The target was a DUF4304 domain-containing protein from Shewanella.

Target sequence: MSLFYSIKIAETNQVMREELNLVVTDYLRQQGFKGSIPTFRRESNGLFQLLNFQFNKYGGSFAVNLSLLEPNDQFSKLPLSKQKILASRRLGSLSRHLKNKQNQDYWFKFVKGIFFPTYSYKKAAQEFITIYSSEAEQTFEYLLGEMST

Starting minibinder: MSEIEELMMLAFLRKIYQKIKRGEPFTKAELATLARVLAYLDPNGYDFALSVLEDVFELVARGEFEEAIRGFRRVARKHRRSSEEYRRRQLQ

Backbone model:
């Protein structure tokens, strides 16, 4: 059996979740979102706008998925895997896509280094706010445009 | 990543490989370091890099460290390129 199936390495992810809650939750609620780390929802243009923090299974980084989904009364009662996602894109990838760059995968790193690791939880949370403020609304508008085709 | 860190990573992976072959348990420190190695090699968590590391393990086990370093660098470059293609498909 492969060692790699069972590696549970998420202690730094728990610390990062706590930091995101301290730094980011109130900010997102001021942007009209409801919910808590790792998943937030906002209604706009007759759709739900979903913001989900996806933690790397090895720890050390997270990505943020922005999605559109149909409104439903059961959203808060169903796990994310049961939601009908209509369109989705990584936060931080929009300018790379529009410039026709190949790498659209954007991860916020909070652990760097292998043998002498450094940890930057607050900086990663602050970087999220910076990237969100510059790209998030444009990304949701881009996703809405893709659905109209 | 520096050449020294690459050599340390290969030596570490050789130790891990031998422990797997012998059925020996890993320490907590070994698991933490392995997680950081995997996060470096497979930053998106798609397990792509693991499928090609066996050749590198065989080279390290034979003591062919220069060839293992070249193989390791090839895996890291290939994984980053393939991860971008894979992610692009998942986002469409």
């Amino acid at each position: 059996m492969s060692l790699f199936y069972s590696i549970k390495i998420a202690e730094t992810n728990q610390v990062m979740r706590e930091e995101l809650n301290l730094v980011v939750t109130d900010y997102l609620r001021q942007q009209g979102f409801k919910g808590s780390i790792p998943t937030f929802r906002r209604e706009s243009n007759g759709l739900f706008q979903l913001l989900n923090f996806q933690f790397n299974k090895y720890g050390g980084s997270f990505a943020v998925n922005l999605s559109l989904l149909e409104p439903n009364d059961q959203f808060s009662k169903l796990p994310l895997s049961k939601q009908k996602i209509l369109a989705s894109r990584r936060l931080g990838s929009l300018s790379r896509h529009l410039k026709n760059k190949q790498n659209q995968d954007y991860w916020f790193k909070f652990v760097k280094g292998i043998f002498f690791p450094t940890y930057s939880y607050k900086k990663a949370a602050q970087e999220f706010i910076t990237i969100y403020s510059s790209e998030a609304e444009q990304t949701f508008e881009y996703l809405l445009g893709e659905m109209s085709t | 990543m520096s050449e020294i860190e690459e050599l340390m990573m290969l030596a570490f992976l050789r130790k891990i490989y031998q422990k797997i072959k012998r059925g020996e348990p890993f320490t907590k420190a070994e698991l933490a370091t392995l997680a950081r190695v995997l996060a470096y090699l497979d930053p998106n968590g798609y397990d792509f890099a693991l499928s090609v590391l066996e050749d590198v393990f065989e080279l390290v086990a034979r003591g062919e460290f220069e060839e293992a370093i070249r193989g390791f660098r090839r895996v890291a470059r290939k994984h980053r390129r393939s991860s971008e293609e894979y992610r692009r498909r998942q986002l469409q």

All structures and binding effects here were computed, not measured.

## Design 1: F12V

In the starting binder, the first parent, Phe12 on helix 1 lay against the target's Phe115. Following F12V, the binder was predicted to bind far more weakly. No reliable pose emerged, but valine was probably too short to replace the packing between the aromatic rings. Phe12 stayed.

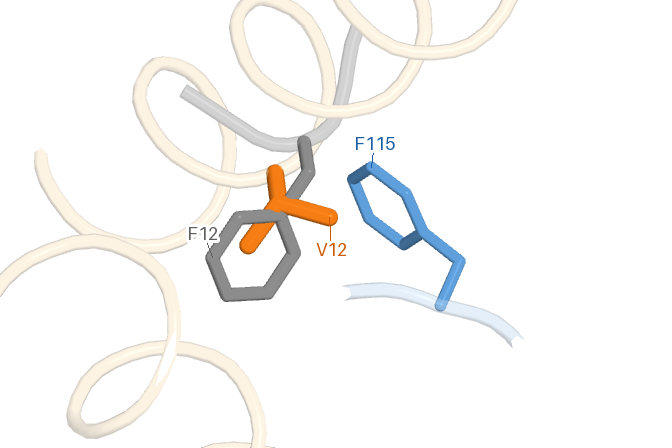
F12V beside target Phe115, with the old side chain gray, the new one orange and the target's residue blue. Throughout, dashed lines are the polar contacts of just the one model drawn; the discussion ignores those that don't recur across predictions.

## Design 2: T33I+R87T

The binder's Thr33, on helix 2, also touched target Phe115, while Arg87 on helix 4 hydrogen-bonded to target Asn103 and formed a salt bridge with Asp105. Introducing T33I+R87T decreased the predicted affinity, and the parent was kept. The variant could not be placed with confidence. Threonine cannot replace arginine's charge or reach, and isoleucine may have crowded Phe115, so either mutation could have been responsible.

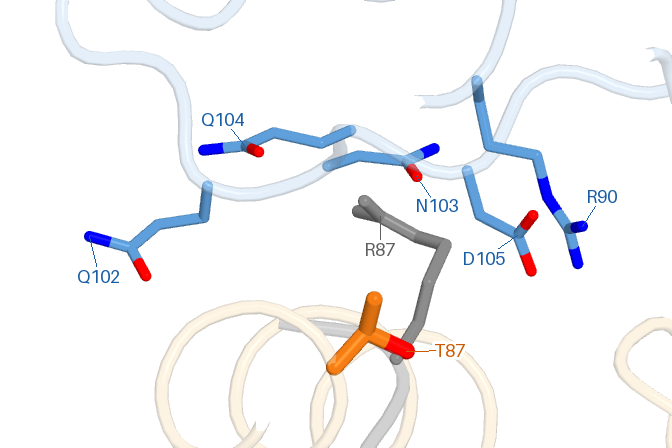
R87T overlaid on the parent's pose, near target Arg90, Asn103 and Asp105.

## Design 3: R88L

Arg88, on the binder's helix 4, had no lasting contact with the target. Our model estimated that R88L left binding about the same, and it was not carried forward. The leucine only grazed target Ser88, and binder Arg87 came near the similarly charged target Arg90. Position 88 seemed too peripheral to matter much.

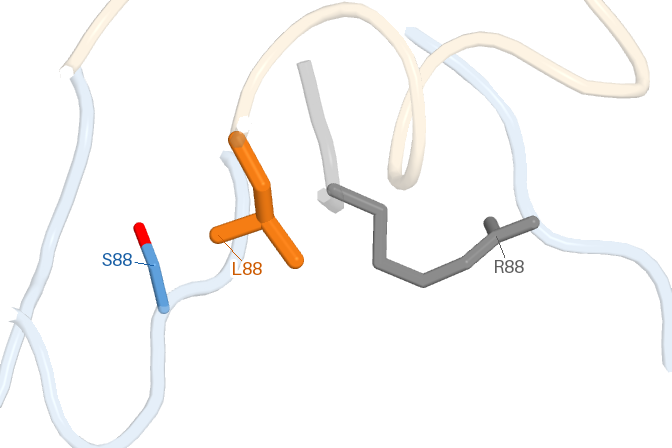
R88L near target Ser88, with the parent overlaid on the new pose.

## Design 4: F12S+I20V

Both mutations fell on helix 1, where Phe12 met the target's Phe115 and Ile20 met its Leu3. Following F12S+I20V, the binder was expected to bind much more weakly, so both were dropped. There was no dependable pose to inspect. Losing the ring at position 12 was a likely cause, as with F12V, though shortening Ile20 may have contributed.

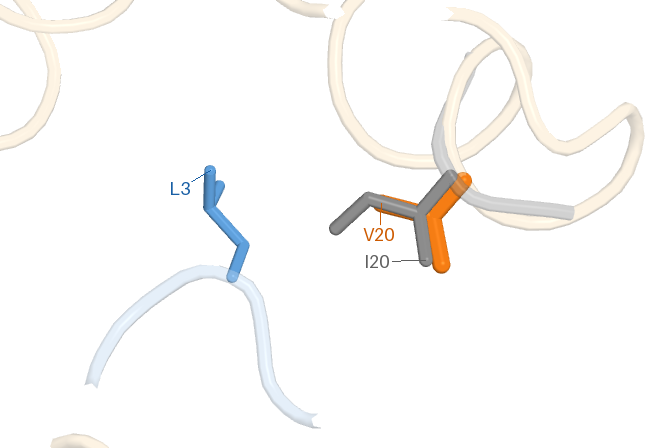
I20V overlaid on the parent's pose, beside target Leu3.

## Design 5: F26V+R87H

Phe26, in the loop after the binder's first helix, rested on target Leu3, and binder Arg87 engaged target Asn103 and Asp105. Introducing F26V+R87H lowered the computed affinity, and the parent stood. The binding geometry was uncertain. Valine offers less hydrophobic surface than phenylalanine, and histidine is shorter than arginine and mostly neutral, but their effects could not be separated.

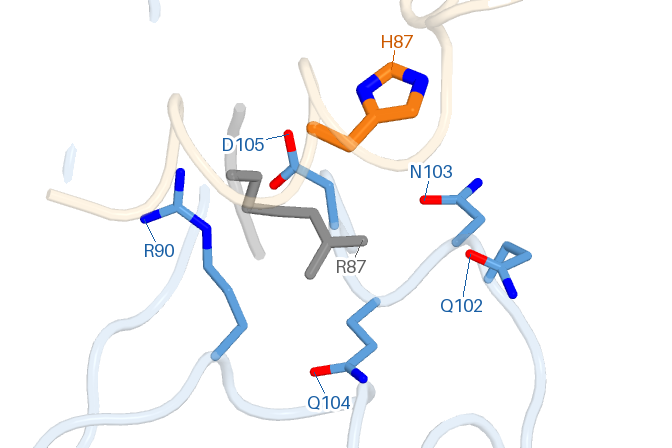
R87H overlaid on the parent's pose, with target Arg90, Asn103 and Asp105.

## Design 6: D42Q+L91Q

Asp42 on helix 2 sat against the target's Tyr58, whereas Leu91 on helix 4 had no regular partner on the target. Our model estimated that D42Q+L91Q greatly boosted binding, and this design became the parent.

The binder shifted, bringing Gln42 against target Trp107, while Gln91 still made no stable contact. Binder Glu5 now touched target Gly113 and hydrogen-bonded to the backbone of Ile114 and Phe115. In exchange, binder Met9, Ile20 and Arg36 left target Phe115, Leu3 and Pro117, respectively. A neutral amide is easier to bury beside aromatic rings than a carboxylate, which made D42Q the likelier cause, although it was never tested alone.

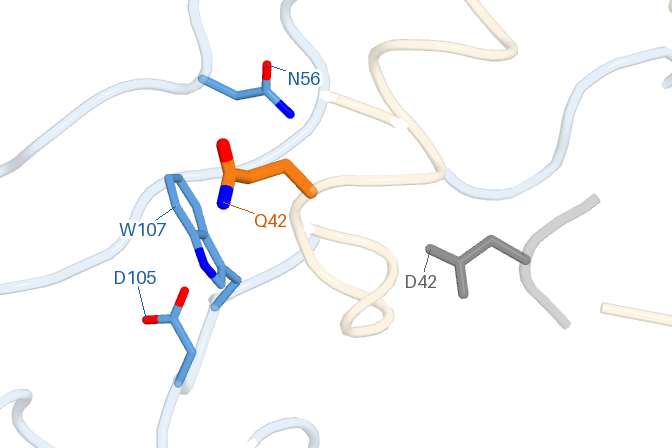
D42Q among target Asn56, Asp105 and Trp107, with the earlier binder overlaid on the new pose.

## Design 7: F26L+Y46T

Of these two binder loop residues, Phe26 touched target Leu3 and Tyr46 made no consistent contact. Following F26L+Y46T, the binder was predicted to bind far more weakly than its new parent, and neither mutation was kept.

The pose moved, neither new side chain held on to the target, and binder Glu5 lost its contacts with target Gly113 and the backbone of Phe115 and Phe116. Leucine may have been too small to reach Leu3, or Tyr46 may have supported the binder's own fold.

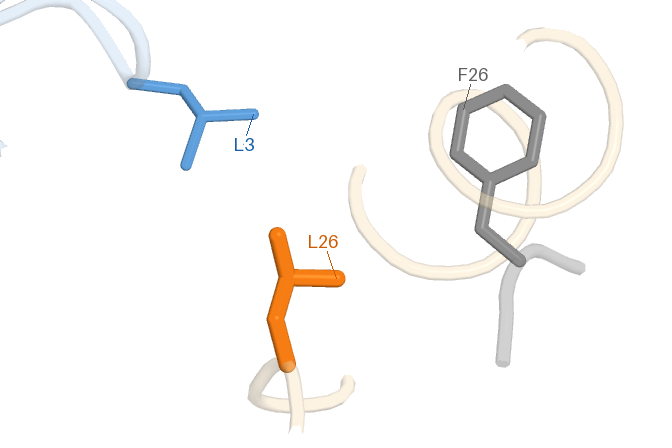
F26L and target Leu3, with the parent overlaid on the new pose.

## Design 8: V60E

Val60 on helix 3 was another binder residue in contact with target Leu3. Introducing V60E sharply decreased the modelled affinity, so valine was retained. No convincing pose was found. Glutamate probably paid a heavy price for shedding water next to a leucine, which offers nothing to balance a charge.

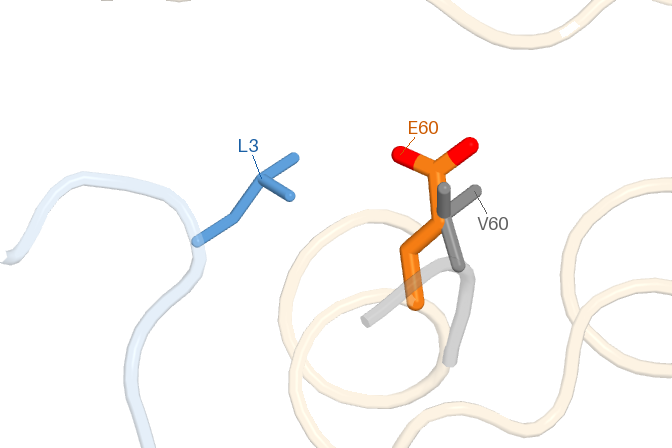
V60E overlaid on the parent's pose, next to target Leu3.

## Design 9: F12S+E54R

Binder Phe12 leaned on target Phe115, and Glu54 on helix 3 both touched and hydrogen-bonded to target Tyr58. Our model estimated that F12S+E54R greatly diminished binding, and the pair was discarded. As with every other replacement of Phe12, the pose was unresolved. Reversing the charge at position 54, near target Lys57, could have added to the loss.

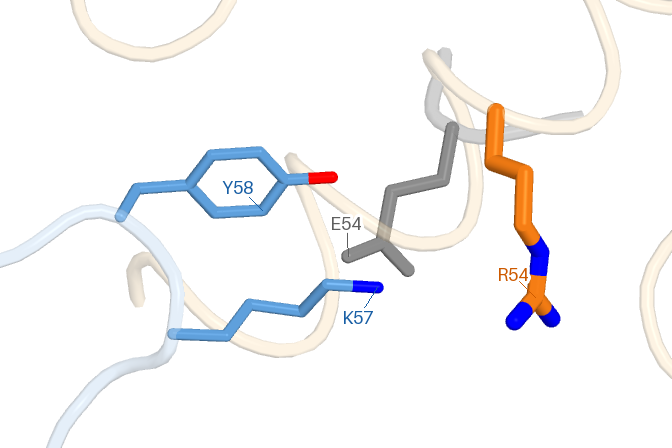
E54R overlaid on the parent's pose, beside target Lys57 and Tyr58.

## Design 10: P43E

Pro43, at the end of helix 2, nestled against the target's Ser61, Trp107 and Lys109. Following P43E, the binder was predicted to bind more strongly, and it became the parent, with D42Q+L91Q still in place.

Glu43 kept those neighbours while adding a hydrogen bond to Ser61 and a salt bridge with Lys109. Pairing with polar groups that proline could only touch probably explained the gain. Elsewhere, binder Met9 returned to target Phe115 and binder Arg36 engaged target Val111. Binder Glu5 gave up the same contacts as in design 7, suggesting that they were dispensable.

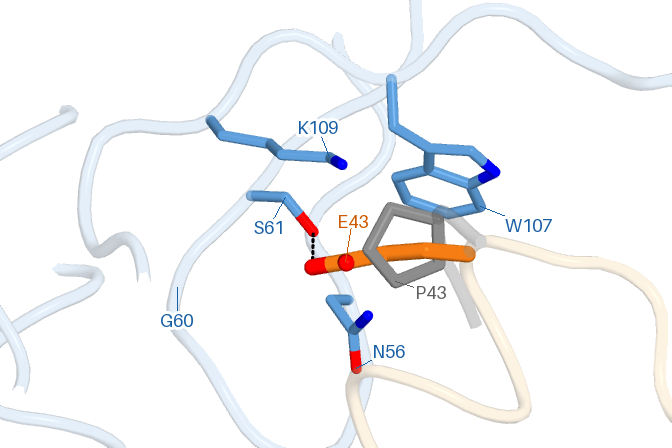
P43E with target Ser61, Trp107 and Lys109.

## Design 11: F57R

Phe57 on helix 3 pressed against the target's Leu3. Introducing F57R into the binder reduced its predicted affinity, and phenylalanine stayed. The arginine merely brushed target Tyr58. Binder Phe26 also lost target Leu3, and binder Leu31 lost both Leu3 and Ile7, so swapping the ring for a charge appeared to loosen the surrounding hydrophobic cluster.

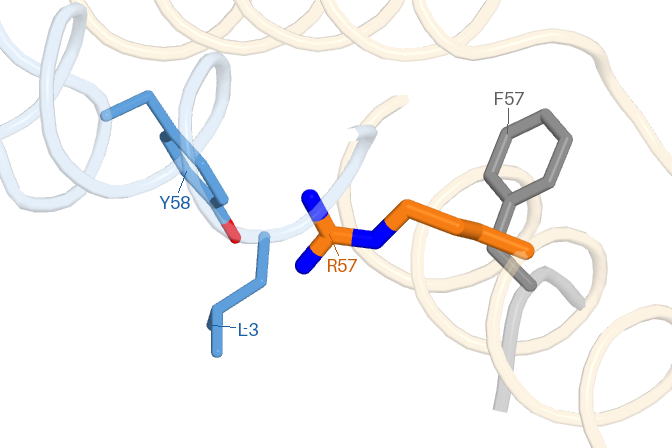
F57R with target Leu3 and Tyr58.

## Design 12: A32L

Ala32 on helix 2 only just reached the target's Ile7. Our model estimated that A32L made little difference to binding, and the parent was retained. Leucine did make fuller contact with Ile7, so there was apparently room for it, but the contacts did not explain why this brought no benefit.

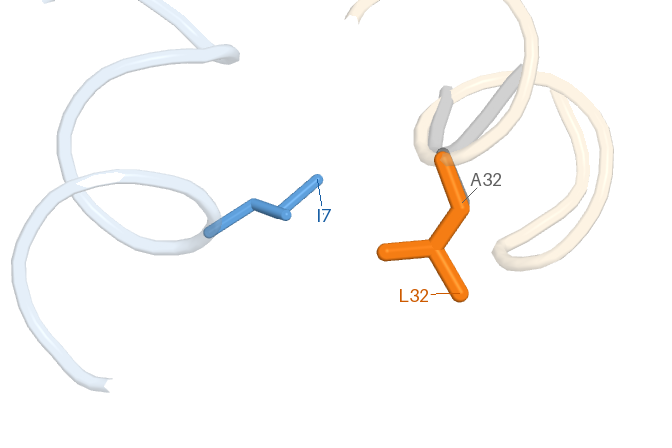
A32L beside target Ile7.

## Design 13: A39V

Ala39 on helix 2 lay against target Tyr58, and its backbone hydrogen-bonded to target Asn56. Following A39V, the binder was expected to bind far more weakly, so alanine was kept.

Valine still touched Tyr58, but the backbone hydrogen bond disappeared. Binder Gln42 traded its packing against Asn56 and its bond to the target's Lys57 backbone for a hydrogen bond to Asn56, and binder Glu43 no longer packed against target Ser61. The branched side chain probably wedged apart a closely fitted patch.

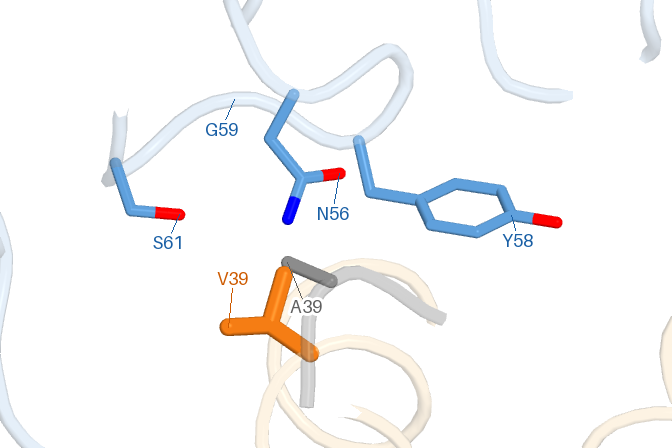
A39V among target Asn56, Tyr58, Gly59 and Ser61.

## Design 14: A35N+A39H

Binder Ala35 contacted target Phe4 and Ile9, one helical turn from where Ala39 met target Asn56 and Tyr58. Introducing A35N+A39H greatly decreased the computed affinity, and neither was adopted.

In a shifted pose, Asn35 hydrogen-bonded to the backbone of target Ile7 and Ile9 but left Phe4. His39 spread over target Tyr58, Gly59 and Gly60 without the bond to Asn56, and binder Phe26 and Leu31 came off target Leu3. The larger side chains seemed to gain their contacts by displacing the helix, though the share of each was unknown.

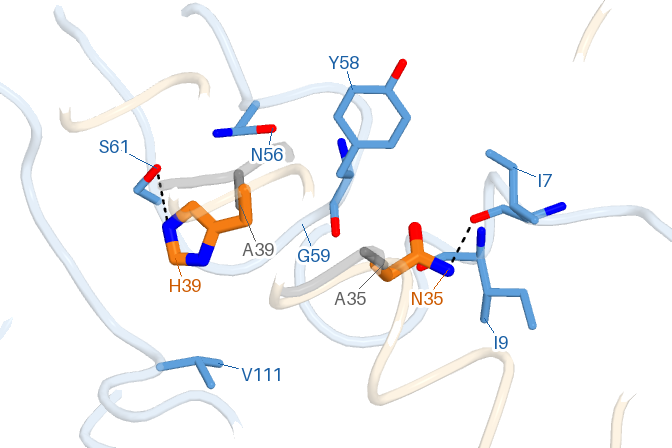
A35N+A39H with target Ile7, Ile9, Asn56, Tyr58 and Gly59.

## Design 15: E43M+E54L

Binder Glu43 paired with the target's Lys109 and hydrogen-bonded to its Ser61, and binder Glu54 did likewise with its Lys57 and Tyr58. Our model estimated that E43M+E54L severely diminished binding, leaving the parent in place.

Met43 lay against target Trp107 and Lys109, and Leu54 against target Phe4 and Tyr58, but the glutamates' salt bridges and hydrogen bonds were gone. Binder Arg36 also moved from target Val111 and Gly113 toward Pro117. Hydrophobic contact apparently could not replace the polar pairing at one or both positions.

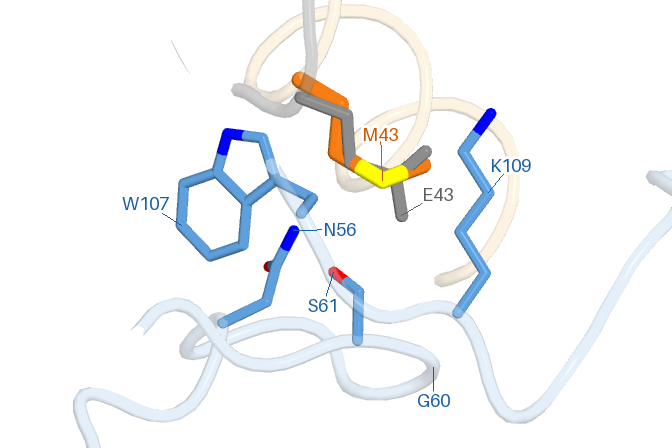
E43M with target Ser61, Trp107 and Lys109.

## What the predictions favored

The best binder was design 10, carrying D42Q+P43E+L91Q. It was predicted to bind far better than the starting sequence, with a confidently modelled interface.

Final sequence: MSEIEELMMLAFLRKIYQKIKRGEPFTKAELATLARVLAYLQENGYDFALSVLEDVFELVARGEFEEAIRGFRRVARKHRRSSEEYRRRQQQ

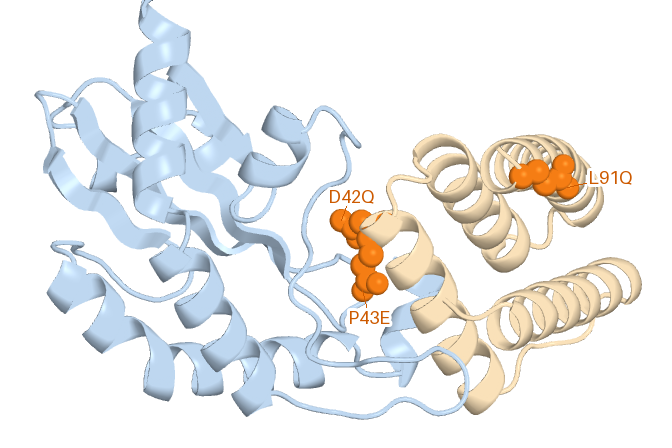
The final complex, with the target pale blue, the binder pale orange and the side chains of D42Q+P43E+L91Q as orange spheres.

The predictions favored hydrophobic cover over two parts of the target. Its Phe115 was met by binder Met8, Met9, Phe12 and Thr33, with the clearest evidence for a large ring at position 12. Its N-terminal helix, especially Leu3 and Phe4, was met by binder Phe26, Leu31, Leu34, Leu38, Phe57 and Ala61. Between these patches, small side chains were preferred on helix 2: alanine at 39, and possibly at 35.

Around the target's loops, the favored binder residues were a neutral glutamine at 42 beside target Trp107, a glutamate at 43 for target Ser61 and Lys109, and a glutamate at 54 for target Lys57 and Tyr58. Of these, only position 43 was tested alone.

The predictions argued against shrinking binder Phe12 and perhaps Phe26, placing a charge at 57 or 60 near target Leu3, enlarging binder Ala39, or making both lysine-facing glutamates hydrophobic.